User: The target is the gamma subunit of NADH-dependent phenylglyoxylate dehydrogenase from Synergistota: MASRYEIRFAGSGGQGVILAAVVAGEAAALFEEGLSVVQTQSYGPEARGGKSKAEVIIAKEPIDYPKAMKPNLQVILTQQAAEEYAGDTLPGGRIIYDDFFVTSLPQVDANIYYLPIVRTAREKVGNEITTNMVALGAVARVLELENIVKPESVKKAILAKVPEKTKQSNSLAFDEGYTLFKNSIHL

The starting minibinder is: ENKKRIDPKTIFLNGKPLSINLVEKDGELTVYLSGDYSEEPDYDIELSEEDKKKVEKYIKIFIEDFLKQ

Co-folded model of the target and the binder:
Amino acid sequence: MASRYEIRFAGSGGQGVILAAVVAGEAAALFEEGLSVVQTQSYGPEARGGKSKAEVIIAKEPIDYPKAMKPNLQVILTQQAAEEYAGDTLPGGRIIYDDFFVTSLPQVDANIYYLPIVRTAREKVGNEITTNMVALGAVARVLELENIVKPESVKKAILAKVPEKTKQSNSLAFDEGYTLFKNSIHL
Amino acid sequence: ENKKRIDPKTIFLNGKPLSINLVEKDGELTVYLSGDYSEEPDYDIELSEEDKKKVEKYIKIFIEDFLKQ
Repeated sequence: MASRYEIRFAGSGGQGVILAAVVAGEAAALFEEGLSVVQTQSYGPEARGGKSKAEVIIAKEPIDYPKAMKPNLQVILTQQAAEEYAGDTLPGGRIIYDDFFVTSLPQVDANIYYLPIVRTAREKVGNEITTNMVALGAVARVLELENIVKPESVKKAILAKVPEKTKQSNSLAFDEGYTLFKNSIHL
Repeated sequence: ENKKRIDPKTIFLNGKPLSINLVEKDGELTVYLSGDYSEEPDYDIELSEEDKKKVEKYIKIFIEDFLKQ
């Protein structure tokens, strides 16, 4: 891991990007050892229909600037978010786009993963509300490849954070997203 | 529309989430701390001297970033 690892989840209100970032941050901070974490978000609780972003910064050292600058990884779930945020990505970093809502990919110096995140939630989990957990499963695979956070730690954080009656569907969504990224190749 | 909440920033101290909240109202900026992702102030949070310094440094940075917007 470079001096720090920066993740941004971006989309619209109602896609659950804040909860995904909260869970990713807790996985690193509470279910791993020796990591410093800052988690931020871009809207208040009443801005639900507009754009939404949330960020997680993870480091093995104290975080001296607690704001994402050049994300190593972005998950982008809407066309507006793609146009606004894709260019911020660290050169050679990763972008995961949802292939249903993002149809025109900006030109950026990043490894592009164009994946059916929304469709997986709809069709394999049967509940579009789990889109954020499918996205988080894909992120967990990236964090595993980077040796930062174990997928088991992310799943523990999900199960600690979501209501009991939703644990089965959110766990399935996470597993499907993990597999989706594992079987993918960048463009 | 009497106030504008600045997006909260959450750090983790002693295995617990701590959020730094900025609220702008009528040209005044207020900063408060909250626990467990609450939007309500918690004035009873106890911090070590080392943790106080870290929180104060972050508050300064977040205020500076807000004022530049």

Where do they meet?

Advisor: The binder's first strand pairs with the target strand running from V37 to Y43. Binder F12 and Y37 reach the target helix around E26, while the binder's helix lies against the target loop from I63 to K67. All structures and binding outcomes here are computational estimates, not measurements.

User: Taking the start as the incumbent, the best design so far, what does Y37Q do?

Advisor: Binder Y37, in a loop, touches target V22, E26 and K161 and hydrogen-bonds to E26. The mutant comes out behind in the prediction. Its placement is uncertain, but losing the ring's broad surface is a plausible cause.

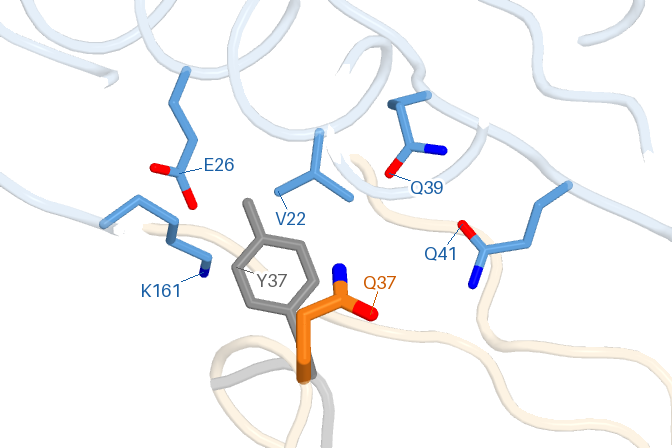
Y37Q, with the old side chain gray, the new one orange, and target V22, E26, Q39, Q41 and K161 blue. These views use one predicted model apiece and draw its polar contacts as dashes; the description keeps to bonds found in a majority of the models.

User: What about Y37V?

Advisor: The same tyrosine contacts are at stake, and predicted affinity decreases sharply. No reliable bound arrangement emerges. Valine is hydrophobic, but probably too short to replace the ring, and its side chain cannot hydrogen-bond.

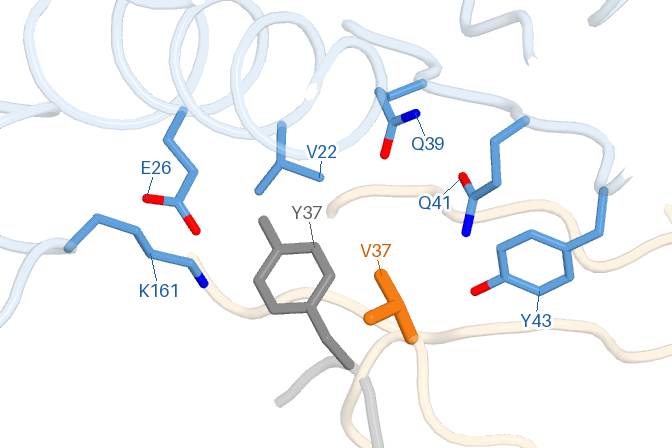
Y37V among target residues including V22, E26 and K161.

User: And K9D, in the first strand?

Advisor: Binder K9 rests against target T40. The mutant is a poorer predicted binder. Aspartate keeps that contact and forms a salt bridge with target K67, which binder F62 and D65 now also lean on. However, binder P8 loses target Q41, and D65 loses its hydrogen bond to target Y65. Aspartate's poor fit in strands may outweigh the charge pairing.

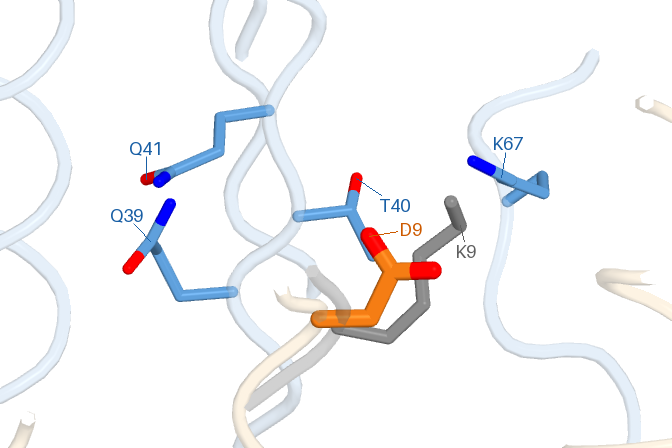
K9D with target Q39, T40, Q41 and K67.

User: How does I11Y fare?

Advisor: Binder I11, on the same strand, contacts target V38. This mutant falls far behind in the prediction and cannot be placed with confidence. The ring may be too bulky here.

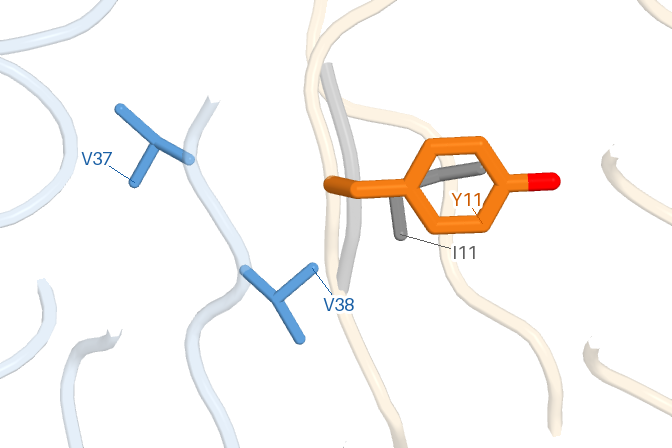
I11Y beside target V37 and V38.

User: What happens with K16L?

Advisor: K16, in the binder's second strand, has no consistent target contact. Predicted affinity decreases. The resulting complex is uncertain, and the contacts offer no explanation.

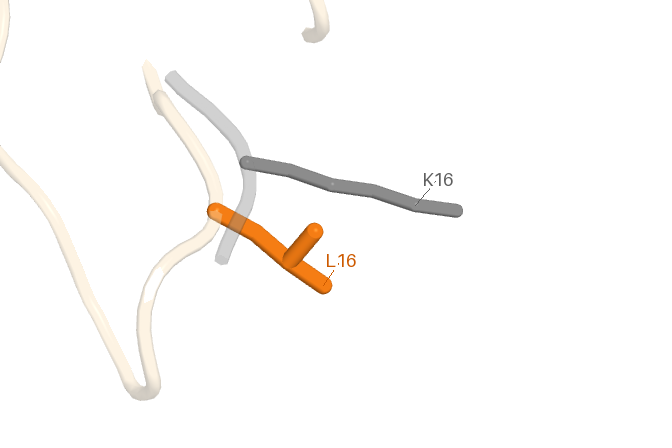
K16L, with no target residue near enough to draw.

User: And E39I?

Advisor: Binder E39 sits in a loop, without a lasting hold on the target. The mutant is a much poorer predicted binder, with no dependable placement. Isoleucine might suit the loop badly, but the starting contacts do not explain the drop.

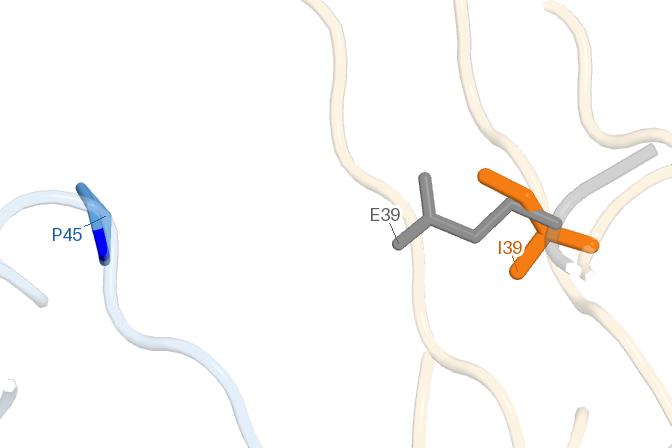
E39I near target P45.

User: What does Y58M do in the binder's helix?

Advisor: Y58 lies against target P66 and hydrogen-bonds to the backbone of target I63. The mutant comes out behind in the prediction. Methionine keeps the P66 contact but loses the hydrogen bond, which is the likely cost. Elsewhere, binder E39 gains contact with target Y43, and binder I11 loses target V38.

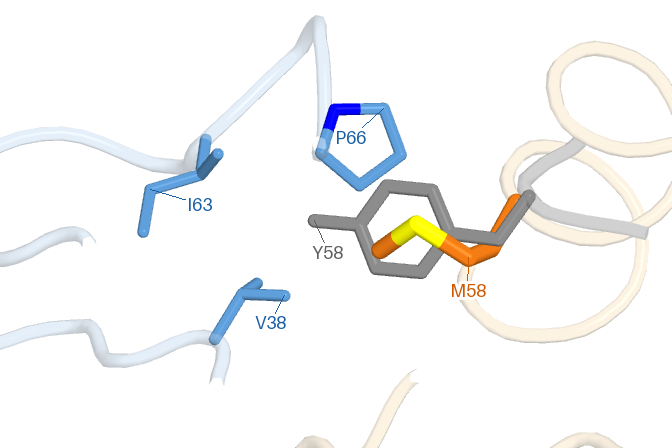
Y58M with target V38, I63 and P66.

User: How about F12A?

Advisor: Binder F12 nestles among target G25, E26, A29, L30 and V37. Predicted affinity decreases greatly, so the start remains the incumbent. The new contacts are uncertain, but a methyl group presumably leaves this largely nonpolar patch uncovered.

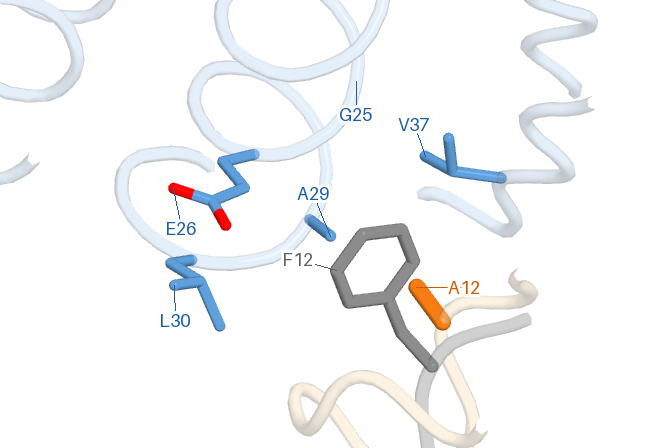
F12A facing target G25, E26, A29, L30 and V37.

User: And P8I?

Advisor: P8, in the binder's first strand, touches target Q41. The mutant comes out far ahead in the prediction and becomes the incumbent. I8 keeps that contact and adds a backbone hydrogen bond to Q41. Binder I6 now lies against target Y43 and pairs with its backbone, while binder D65 settles against target K67. Proline lacks a backbone NH, so replacing it probably lets the strand pairing extend.

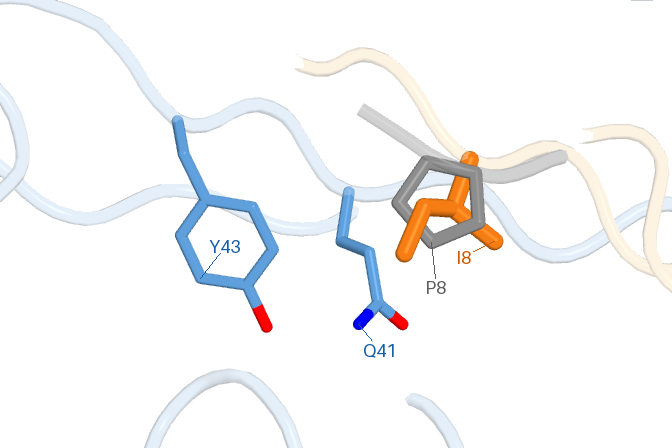
P8I beside target Q41 and Y43.

User: With P8I carried forward, what does K9T do?

Advisor: It replaces the lysine resting on target T40. This is a much better predicted binder, making P8I/K9T the incumbent. Threonine still touches T40. Binder K57 gains a salt bridge with target D64, and binder Y58 and F62 reach target V38 and K67 respectively, though I11 loses V38. Threonine favors strands more than lysine or aspartate does, which may help seat both strand and helix.

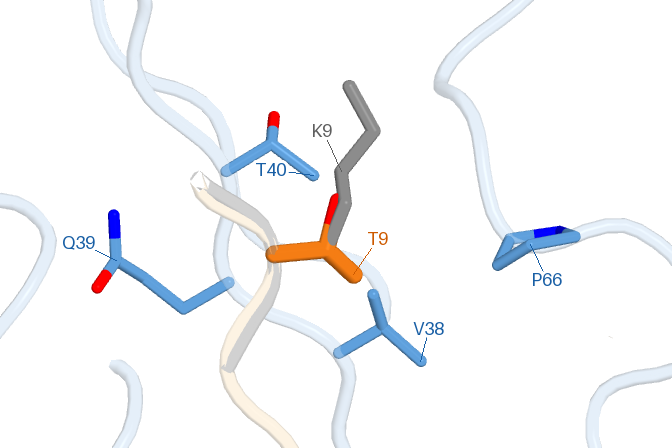
K9T with target V38, Q39, T40 and P66.

User: What if K25Q is added?

Advisor: K25, in the binder's second strand, makes no regular contact with the target. Predicted affinity is essentially unchanged, and the incumbent stays. Glutamine does not engage the target either, which probably explains the tie, although the incumbent's hydrogen bond from binder E39 to target Y43 disappears.

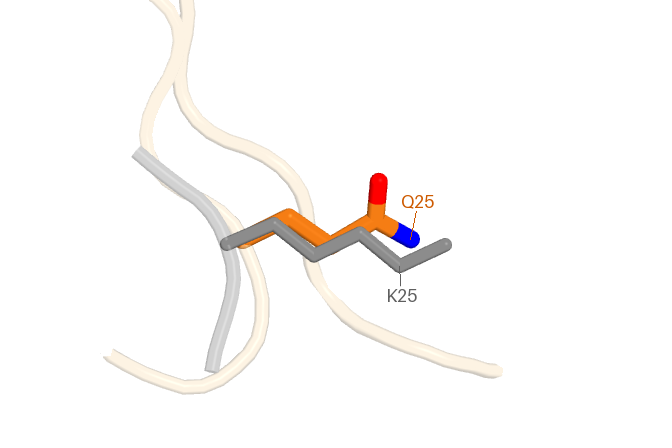
K25Q, with the target too distant to draw.

User: How does Y37Q do on this incumbent?

Advisor: The tyrosine still contacts target V22, E26 and K161, with its hydrogen bond to E26. Predicted affinity decreases again. Glutamine keeps V22 and hydrogen-bonds to target Q39, but gives up E26 and K161. Binder I11 regains target V38, while binder E39 loses its bond to target Y43. A new hydrogen bond apparently cannot replace the ring's coverage.

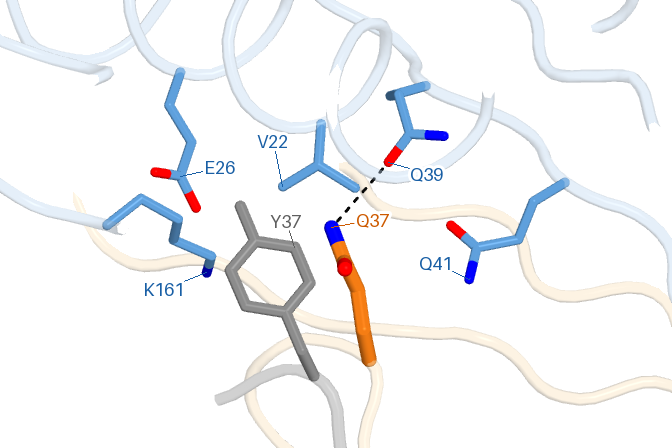
Y37Q with target V22, E26, Q39, Q41 and K161.

User: And I8N?

Advisor: In the incumbent, I8 pairs with the backbone of target Q41 and touches both Q41 and Y43. The mutant lands far behind in the prediction. Asparagine retains the Q41 interactions but not the Y43 contact. A backbone bond alone seems insufficient, perhaps because asparagine is polar and ill suited to strands.

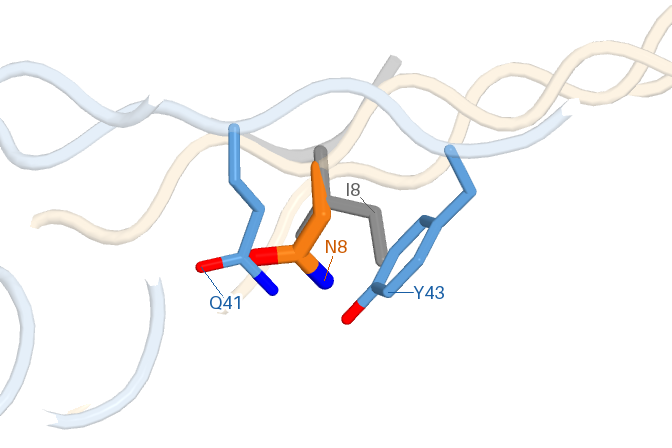
I8N beside target Q41 and Y43.

User: What about I11V?

Advisor: Binder I11 now only grazes target V37 and V38. The mutant comes out about level in the prediction and is not kept. Valine brushes the same residues, suggesting that this position contributes little directly, even though tyrosine is poorly tolerated in the starting design.

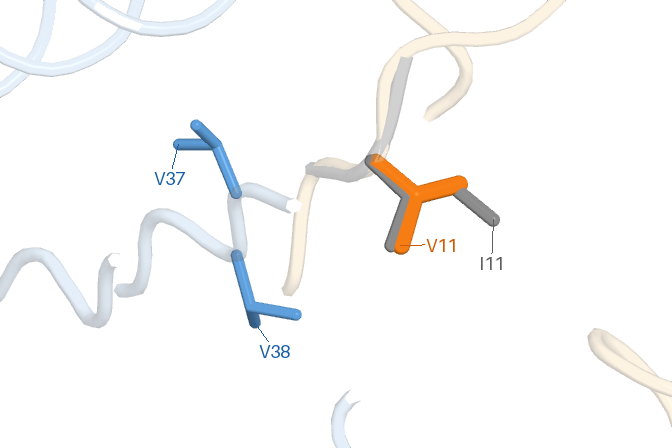
I11V beside target V37 and V38.

User: How does I8M compare?

Advisor: It replaces the isoleucine against target Q41 and Y43. Predicted affinity holds about steady, so I8 stays. Methionine keeps the Q41 contact and backbone bond but, like asparagine, loses Y43. That loss is therefore unlikely to explain I8N, and hydrophobicity or strand preference fits better.

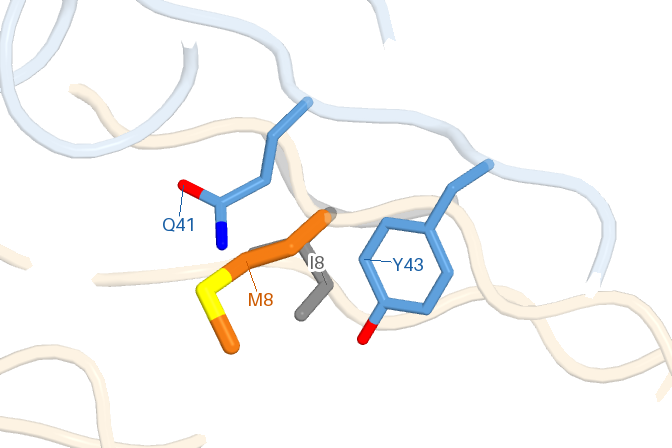
I8M beside target Q41 and Y43.

User: And F12W?

Advisor: Binder F12 covers target G25, E26, A29, L30 and V37. The mutant is a comparable predicted binder, and the incumbent stands. Tryptophan covers the same patch and reaches target Q39, while binder I11 regains target V38. Either aromatic side chain seems sufficient.

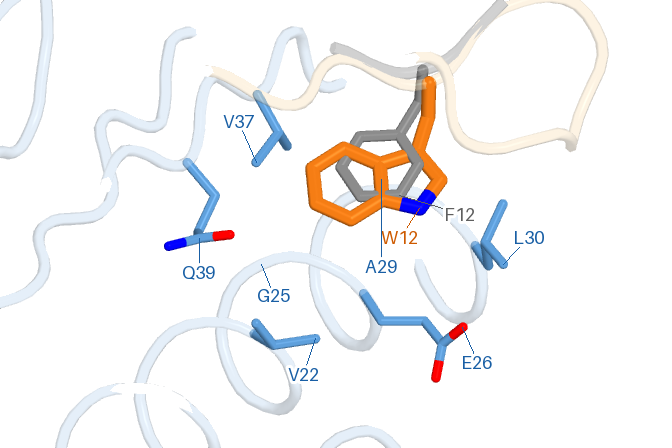
F12W among target residues including E26, A29, L30, V37 and Q39.

User: What does G35S do?

Advisor: G35, in the binder's third strand, has no persistent partner on the target. Predicted affinity hardly moves, and the mutation is not kept. Serine finds no partner either. Binder E39 loses its hydrogen bond to target Y43, which, as with K25Q, suggests that bond matters little.

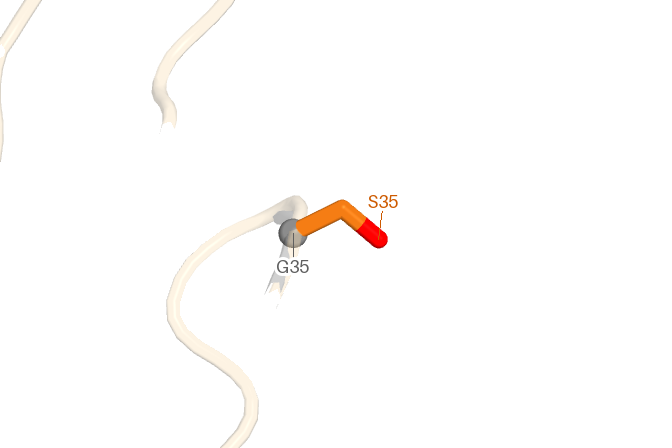
G35S, with no target residue within drawing range.

User: Which design is best overall?

Advisor: P8I/K9T, a far better predicted binder than the start, with a confidently modelled interface: ENKKRIDITTIFLNGKPLSINLVEKDGELTVYLSGDYSEEPDYDIELSEEDKKKVEKYIKIFIEDFLKQ

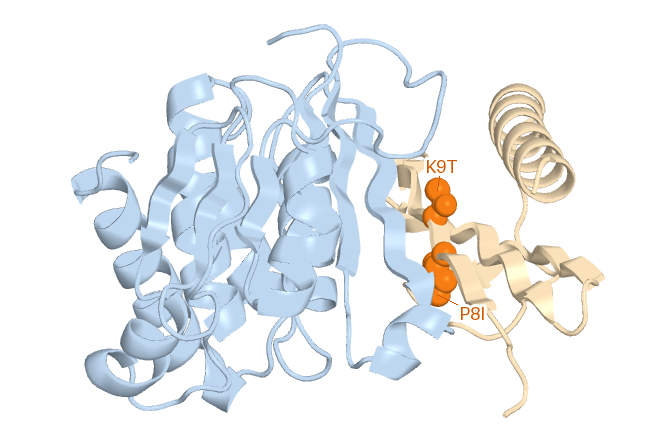
The final complex, with the target pale blue, the binder pale orange, and the P8I/K9T side chains as orange spheres.

User: So what does this target want from a binder?

Advisor: The predictions favor a strand whose positions 6, 8 and 10 pair with the backbone of target Y43, Q41 and Q39. Position 8 suits a hydrophobic, strand-compatible residue such as isoleucine or methionine, and position 9 suits threonine. Position 12 calls for an aromatic ring against the target helix. Tyrosines at 37 and 58 combine surface contact with hydrogen bonds to target E26 and I63. Along the binder's helix, I61 and F62 cover target P66, flanked by salt bridges from K57 and D65 to target D64 and K67.

The predictions disfavor proline or asparagine at 8, aspartate at 9, tyrosine at 11, alanine at 12, and the nonaromatic replacements tried at 37 and 58. They also argue against the hydrophobic swaps K16L and E39I, even though neither original residue steadily touches the target in the starting design.